Designing an antibody Fv against a DUF2624 domain-containing protein

The site on this Bacillaceae protein mixes greasy helical side chains with lysines, glutamines and tyrosines. A binder has to cover the hydrocarbon without stranding the polar groups beside it. All structures and binding outcomes here come from computation, and none is measured.

Target: MKIVQQIVNKKVNNITPKELLKYSKQYNIPITDQQAHTLVSVIRQQPVNIYNLEERRNLIKQIAQVTDRETARRVNELFQQLM

Starting design: VH: QVQLQQSGAELVRAGSSVKMSCKASGYTYTNVFMNWVKQRPGQGLEWIGYILLRTLFKSYNEKFKGKTTLTVDRSSSTAYMQLRSLTSEDAAVYFCARTDFNDDSDNDKMGMSWGQGTTLTVSS VL: DIQMTQTTSSLSASLGDRVTISCRASQDIFGNVNWYQQKPDGTVKLLIYYASKLASGVPSRFSGSGSGTDYSLTISNLEHEDIATYFCQQFDIFEHTFGGGTKLEIK

Predicted starting complex, target first:
């Protein structure tokens, strides 16, 4: 679990806007180019440990604010499949 | 300890499909990534995708997404890879490779087992 | 897409030598690198994971190092059984990418 958690967190905290757009399409969580850049800026300012419940909930809230509640719900479902 | 036994060599007509298997001996899967890897003759290794056995989450190399389907049958401890619309470019050796992360402790060890490979030949 | 480049496709060395095999990523991969050995009979095994951690049962003459985009595998005190092709691989939760491989031969 520890190595897997490091891999997941490092990917989340270092994702690029291009990667975020690519994976959002791949997993049917569509976002705009502007939203991708905004989300990356948010993550760069406060790196997250998605295995920490409080930090994960805060990230999901920020995703909802940048996009919408349905997008945030789908992202949360994806995170849970990786946990 | 965990050993992977892959299904035997396949000779298949172009345009048809093939389904290969990879059977794990021993315990049931827990926190396991089952990967598939392609190697054409005289070429390097190419990652196809994985299936996470706990949740059935799948990740594919984009190049293989329309070509490949990964599944698992937990009751038989067997993972499957199906290739469709076969061409001569699909002729290769295909490996399964199982990556384990120990759930019982926080030690930073990765376990890995490789199958012996399945040779696919495609006829016209 | 992340690319992994092994610029040396083949390498000749003598028994007892120290050899270093290089791998470069197209972007920072944060130490998410594995090294694999493929023997001439086609069998593959993990040597090094997470850039520098030795896999179970692998002799300590194998070591890995690097950071950022540049990684290497070092084999000290080369033995005949080390004749193989060596692959680096980057990994994350979405993509795994192998390098092209480096074939090691004994003079």
């Amino acid at each position: 679990m520890k190595i897997v958690q490091q891999i997941v967190n490092k990917k989340v905290n270092n994702i690029t806007p291009k990667e975020l757009l690519k994976y959002s399409k791949q997993y049917n969580i569509p976002i705009t180019d502007q939203q991708a850049h905004t989300l990356v800026s948010v993550i760069r300012q406060q790196p997250v440990n998605i295995y920490n419940l409080e930090e994960r909930r805060n990230l999901i809230k920020q995703i909802a604010q940048v996009t919408d509640r349905e997008t945030a719900r789908r992202v949360n479902e994806l995170f849970q499949q990786l946990m | 300890q965990v050993q992977l036994q892959q299904s035997g060599a396949e000779l298949v007509r172009a345009g048809s499909s093939v389904k290969m298997s990879c059977k794990a001996s021993g315990y049931t899967y827990t926190n396991v990534f089952m990967n598939w890897v392609k190697q054409r003759p005289g070429q390097g290794l190419e990652w196809i995708g994985y299936i996470l056995l706990r949740t059935l989450f799948k990740s594919y190399n984009e190049k293989f997404k329309g070509k490949t389907t990964l599944t698992v049958d937990r009751s038989s401890s067997t993972a499957y890879m199906q290739l469709r619309s076969l061409t001569s470019e699909d002729a290769a050796v295909y490996f399964c490779a199982r990556t384990d992360f120990n759930d019982d402790s926080d030690n930073d060890k990765m376990g890995m087992s490789w199958g012996q490979g399945t040779t696919l030949t495609v006829s016209s | 897409d992340i690319q992994m480049t092994q610029t040396t496709s083949s390498l000749s060395a003598s028994l007892g030598d120290r050899v270093t095999i290089s791998c470069r990523a197209s972007q920072d991969i944060f130490g998410n690198v594995n090294w694999y050995q493929q023997k001439p009979d086609g069998t593959v095994k993990l040597l090094i994971y997470y850039a520098s951690k030795l896999a179970s049962g692998v002799p300590s003459r194998f070591s890995g190092s690097g950071s950022g985009t540049d990684y290497s595998l070092t084999i000290s005190n080369l033995e005949h059984e080390d004749i193989a092709t060596y692959f680096c691989q980057q990994f994350d939760i979405f993509e795994h990418t192998f390098g092209g491989g480096t074939k090691l031969e004994i003079k």

Binder residues carry H: for the heavy chain or L: for the light chain, and target residues have no prefix. Numbering runs sequentially along each chain.

The first mutant combines H:R54F and H:N102I. H:R54 hydrogen-bonds to the backbone of M83, while H:N102 has no stable contact. This variant's predicted binding underperforms the starting design's. Neither new side chain engages the target, and the lost hydrogen bond is a plausible cost.

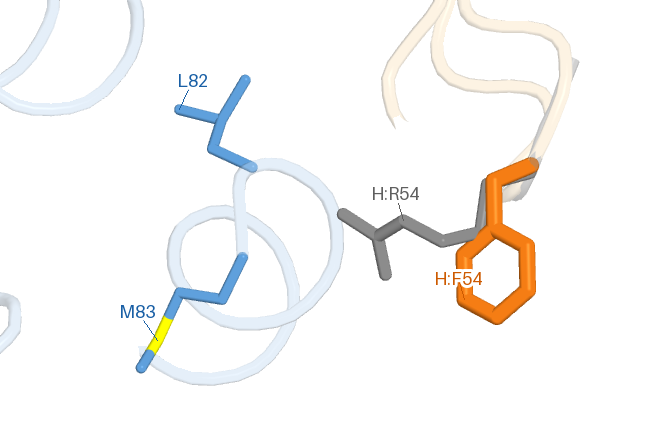
H:R54F near L82 and M83, with the old side chain gray, the new one orange and target residues blue. The close-ups each come from a single predicted structure, whose polar contacts are dashed; the text follows the consensus of the predictions, so the two can differ.

H:S59T and L:F94S replace a serine that grazes Y27 and a CDR-L3 ring lying against K11, Y23 and Y27. The pair likely disfavors complex formation strongly. The model cannot place this mutant reliably. Losing the ring is the obvious suspect, though H:S59T may contribute.

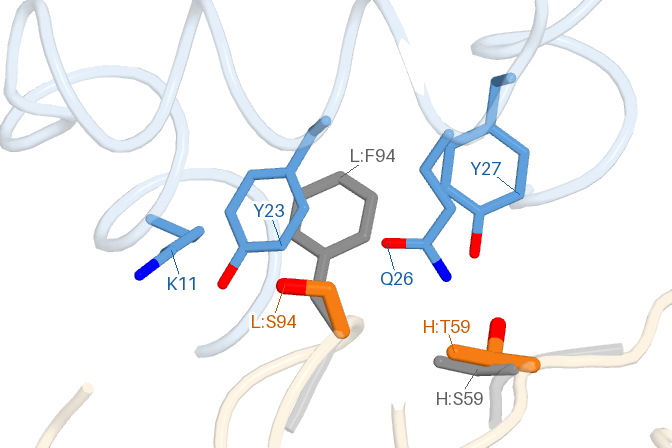
L:F94S and H:S59T laid onto the earlier pose, near K11, Y23 and Y27.

Next come H:N107D, at a position off the interface, and L:F30D, where the ring touches K10 and N14. Our model suggests that together they enhance recognition of the target. L:D30 stays against K10, H:D107 makes no lasting contact, and L:I93 now also reaches I7 and L82. Added negative charge may suit this lysine-rich face. Both replacements carry forward into the best design so far.

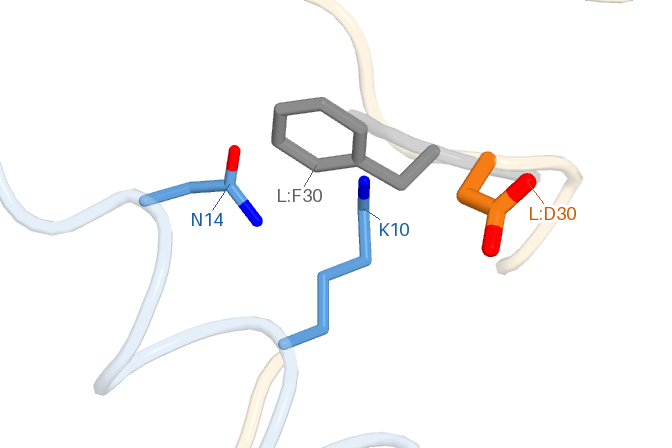
L:F30D beside K10 and N14.

H:F33L, H:F57Y and H:D103Y alter residues touching, respectively, V4, the patch formed by Y27, L78, Q81 and L82, and M1. We'd expect binding to be much weaker than that of the best design so far. No dependable pose emerges. A hydroxyl may fit poorly in the largely greasy patch, but the replacements cannot be separated.

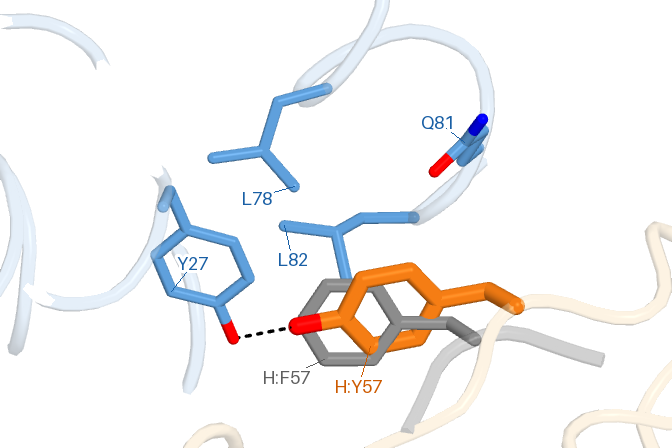
H:F57Y among Y27, L78, Q81 and L82.

Another mutant carries H:D108N, L:I93N and L:F94L. H:D108 rests against I3, L:I93 against I7, V8, K11 and L82, and L:F94 against K11 and the tyrosines. This binder is predicted to fall far short of the best design so far. Its placement is uncertain, perhaps because CDR-L3 loses both a ring and a central hydrophobic side chain.

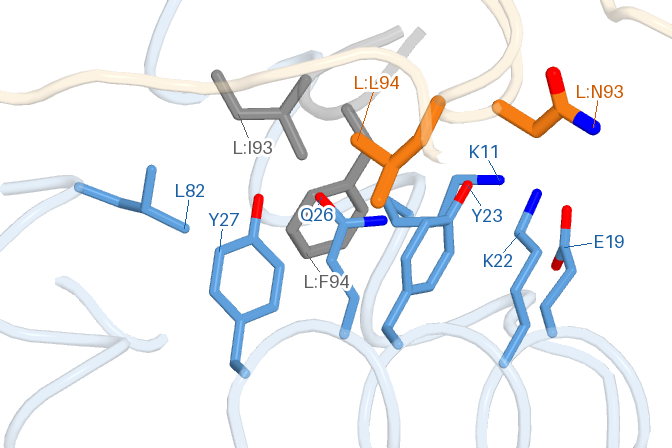
L:F94L and L:I93N laid onto the earlier pose, near K11, Y23, Y27 and L82.

H:R54M removes the arginine bonded to M83, and H:D108N neutralizes the aspartate beside I3. The variant's computed binding greatly underperforms the best design so far. H:M54 touches M1 and H:N108 still meets I3, but H:F33 leaves V4 and H:F57 leaves Q81. Losing the backbone bond, or an acid near the target's positive amino terminus, could loosen the heavy chain's hold.

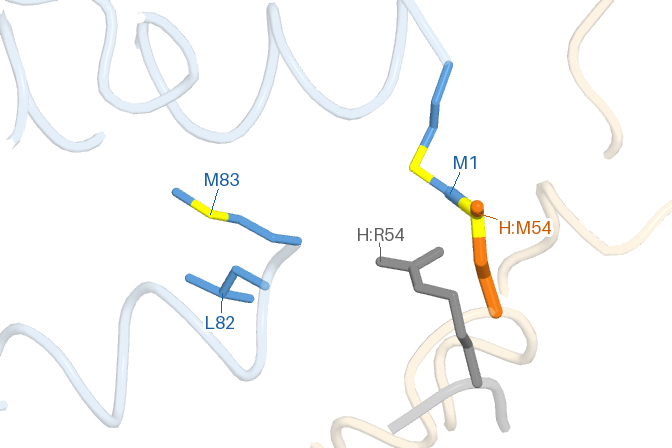
H:R54M near M1, L82 and M83.

H:L52R, L:N32F and L:K53R change a leucine brushing Q81, an asparagine brushing I7 and K10, and a lysine with no stable contact. The combination likely favors complex formation. H:R52 hydrogen-bonds to the backbone of Q81 and L82, L:F32 covers Q6, I7 and K10, and L:R53 only skims I3. The backbones of H:N102 and H:S105 also bond to K2. Arginine suits the free carbonyls at a helix end, and the ring may add buried surface. All three join the best design so far.

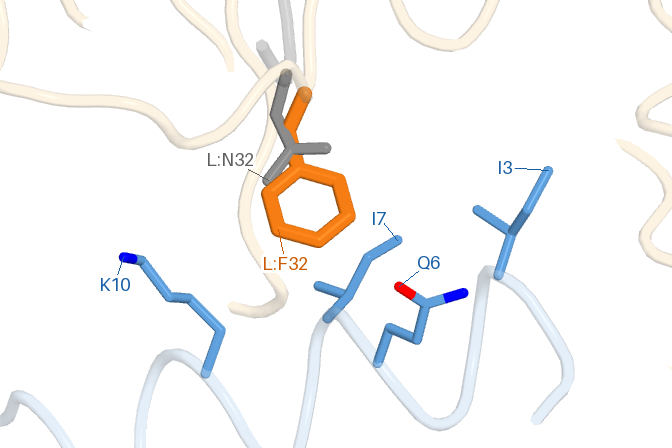
L:N32F against I3, Q6, I7 and K10.

L:F32I and L:F91L exchange that ring, and another covering I3 and I7, for aliphatic side chains. Our model suggests that recognition is essentially unaffected. L:I32 retains only I7 and L:L91 scarcely reaches it, but H:F101 picks up I7, possibly compensating. Neither ring appears essential, though the replacements are not kept.

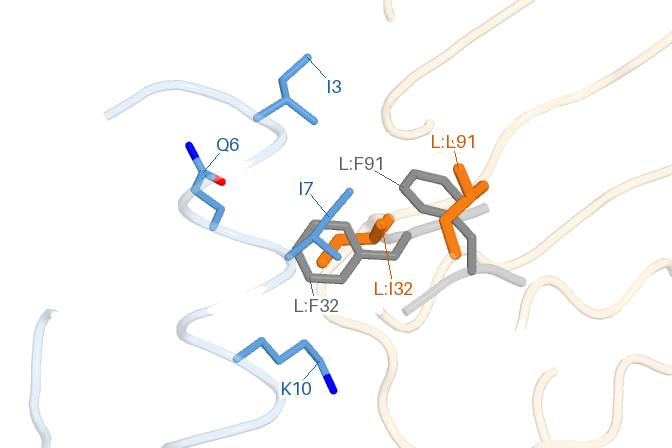
L:F32I and L:F91L near I3, Q6, I7 and K10.

H:S105D, L:R53V and L:D92Y alter the serine bonded to K2, the arginine skimming I3 and an aspartate salt-bridged to K11. Here we'd expect much weaker binding than for the best design so far. L:Y92 touches K10 and hydrogen-bonds to N14, H:D105 only grazes K2, and L:V53 is out of contact. The tyrosine's new contacts probably do not repay the lost salt bridge and backbone bonds.

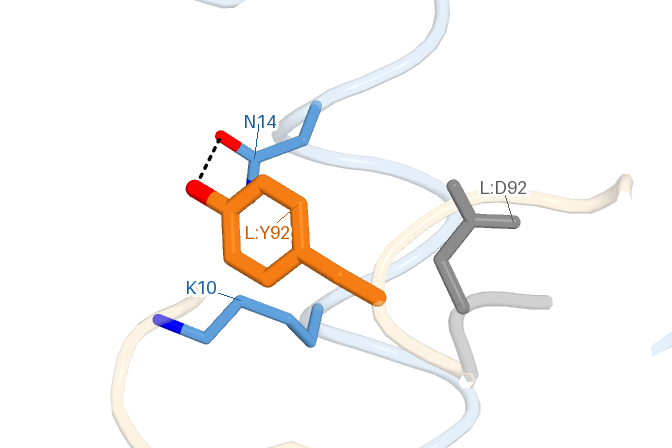
L:D92Y near K10 and N14, with the old binder laid onto the new pose.

H:R52G and L:I93T replace the arginine bonded to Q81 and L82 and the isoleucine among I7, V8, K11 and L82. The resulting binder is predicted to trail the best design so far by a wide margin. The pose shifts, with H:G52 out of contact and L:T93 keeping only a backbone hydrogen bond to K11. Either lost anchor could explain the movement.

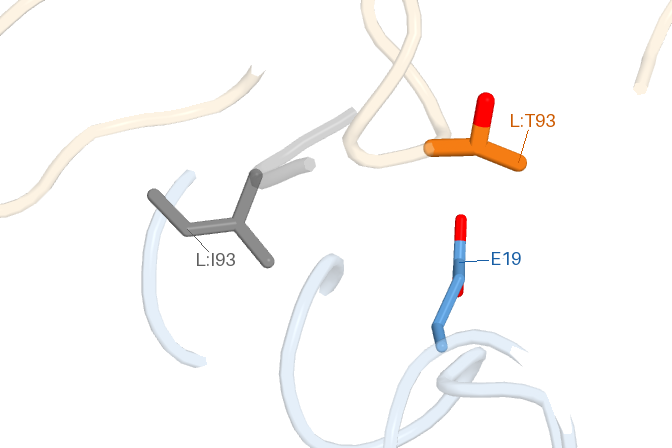
L:I93T near E19, with the old binder laid onto the new pose.

In H:T55S, H:K58I and L:E95S, the original residues bond to Q81, to Y27, and to K22 and Y23, respectively. This variant's modelled binding parallels the best design so far, and it is not adopted. H:S55 preserves the bond to Q81, and H:I58 holds Y27 because that bond uses the binder's backbone. L:S95 loses its contacts, suggesting that the K22 salt bridge is dispensable here.

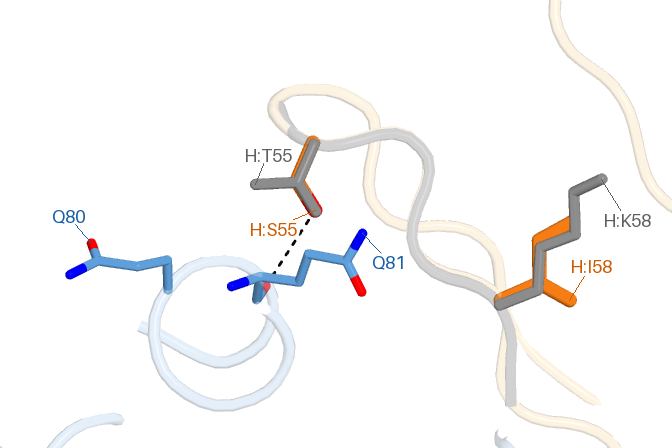
H:T55S and H:K58I near Q80 and Q81.

H:S59M enlarges the serine at the edge of Y27, while H:N102L replaces a residue whose backbone bonds to K2. Together they likely disfavor complex formation severely. H:M59 reaches Y23 and Y27, but L:F94 loses Y27, and both H:L102 and H:S105 let go of K2. Methionine may crowd the ring, or leucine may disturb CDR-H3.

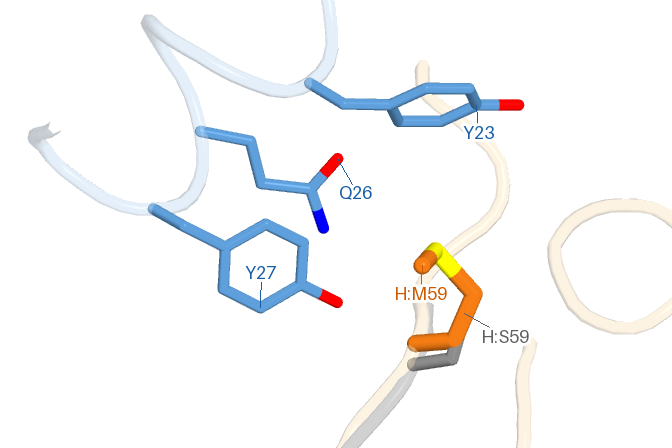
H:S59M beside Y23, Q26 and Y27.

H:R54G accompanies L:F94V, removing the arginine at M83 and the ring that now spans K11, Y23, Y27 and L82. Our model suggests that this hinders recognition. H:G54 touches nothing, and L:V94 reaches only Y23. Valine seems too short for the site, although the missing arginine could also account for the decline.

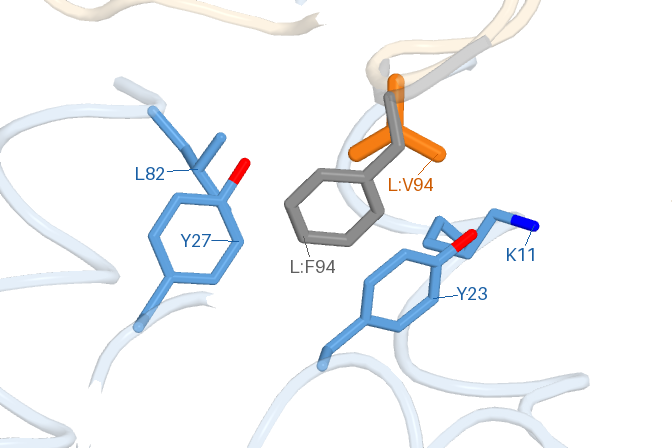
L:F94V near K11, Y23, Y27 and L82.

L:Y50V and L:F94Y change a tyrosine that touches I3 and hydrogen-bonds to Q6, along with that same CDR-L3 ring. We'd expect binding on par with the best design so far, which stays unchanged. L:V50 keeps I3 but loses Q6, and L:Y94 preserves the phenylalanine's contacts. The ring's site apparently has room for a hydroxyl.

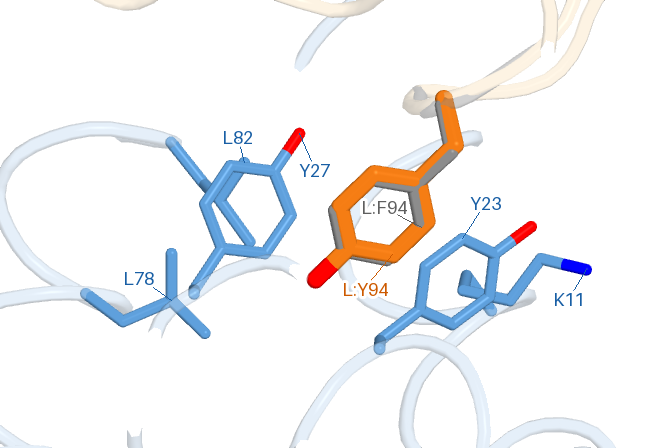
L:F94Y among K11, Y23, Y27, L78 and L82.

H:F57T, L:F94W and L:E95D alter the ring over Y27, L78, Q81 and L82, the CDR-L3 ring, and the glutamate bonded to K22 and Y23. This binder is computed to underperform the best design so far substantially. L:W94 keeps its neighbors and adds a hydrogen bond to Y27, L:D95 holds only Y23, and H:T57 retains only Q81. Uncovering the greasy patch is a likely cause, though tryptophan's bulk may also matter.

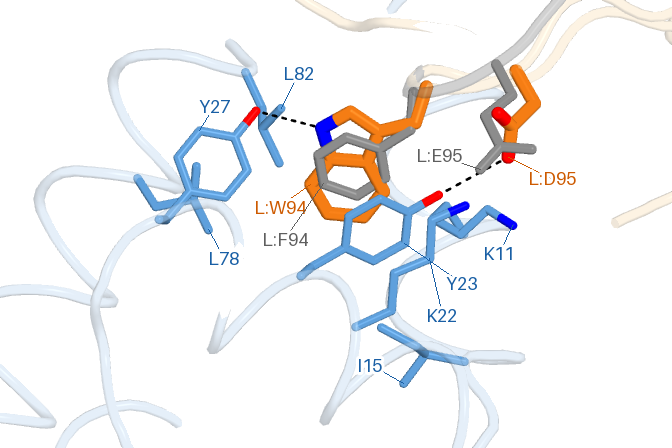
L:F94W and L:E95D near K11, K22, Y23, Y27 and L82.

H:R52I and L:F91E replace the arginine at Q81 and L82 and the ring over I3 and I7. The variant's predicted binding falls far below that of the best design so far. H:I52 cannot hydrogen-bond to the carbonyls, and L:E91 puts a charge against I7. Both look costly, and neither is tested alone.

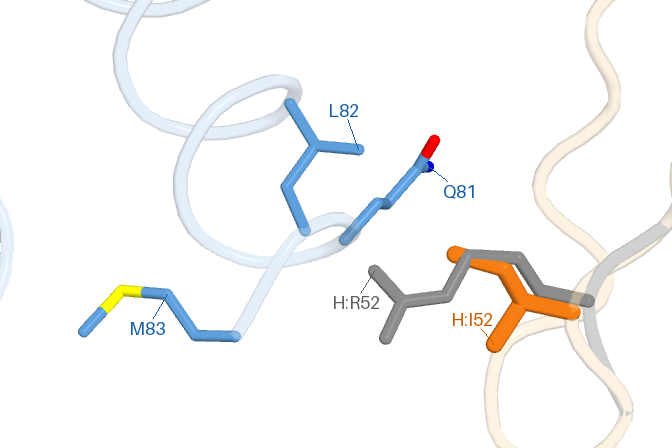
H:R52I beside Q81, L82 and M83.

The best design overall carries H:L52R, H:N107D, L:F30D, L:N32F and L:K53R. It is predicted to bind far better than the start, with a confidently modelled interface in which L:D30 forms a salt bridge with K10.

Final design: VH: QVQLQQSGAELVRAGSSVKMSCKASGYTYTNVFMNWVKQRPGQGLEWIGYIRLRTLFKSYNEKFKGKTTLTVDRSSSTAYMQLRSLTSEDAAVYFCARTDFNDDSDDDKMGMSWGQGTTLTVSS VL: DIQMTQTTSSLSASLGDRVTISCRASQDIDGFVNWYQQKPDGTVKLLIYYASRLASGVPSRFSGSGSGTDYSLTISNLEHEDIATYFCQQFDIFEHTFGGGTKLEIK

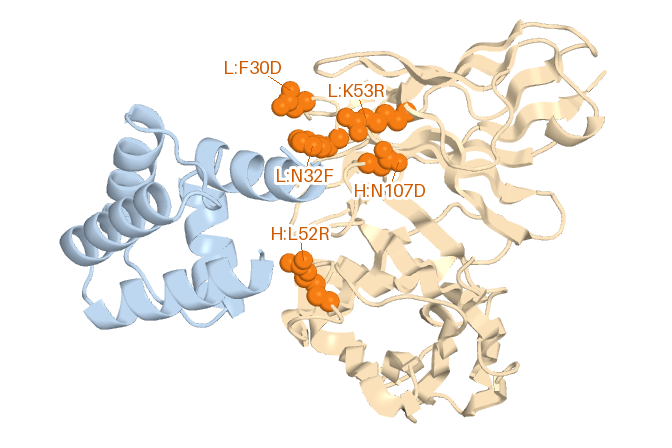
The final complex, with the target pale blue, the binder pale orange and side chains that differ from the start as orange spheres.

Because replacements come in groups, the lessons for single positions are inferences. The predictions favor a hydrophobic center, with isoleucine at L:93, phenylalanine or tyrosine at L:94, and phenylalanine at H:57, together covering I7, V8, Y23, Y27, L78 and L82. H:F33 and H:F101 cover V4, while L:32 and L:91 accept aromatic or aliphatic side chains near I7. Around this center, the predictions favor arginines at H:52 and H:54 for the backbone of Q81 to M83, acids at L:30 and L:92 for K10 and K11, and H:N102, H:S105 and H:D108 beside K2 and I3. L:50, H:55, H:58 and L:95 appear more tolerant. The changes to avoid are shrinking the central side chains or making them polar, placing charge against I7, crowding H:59, and giving up the arginines or the acids at L:92 and H:108.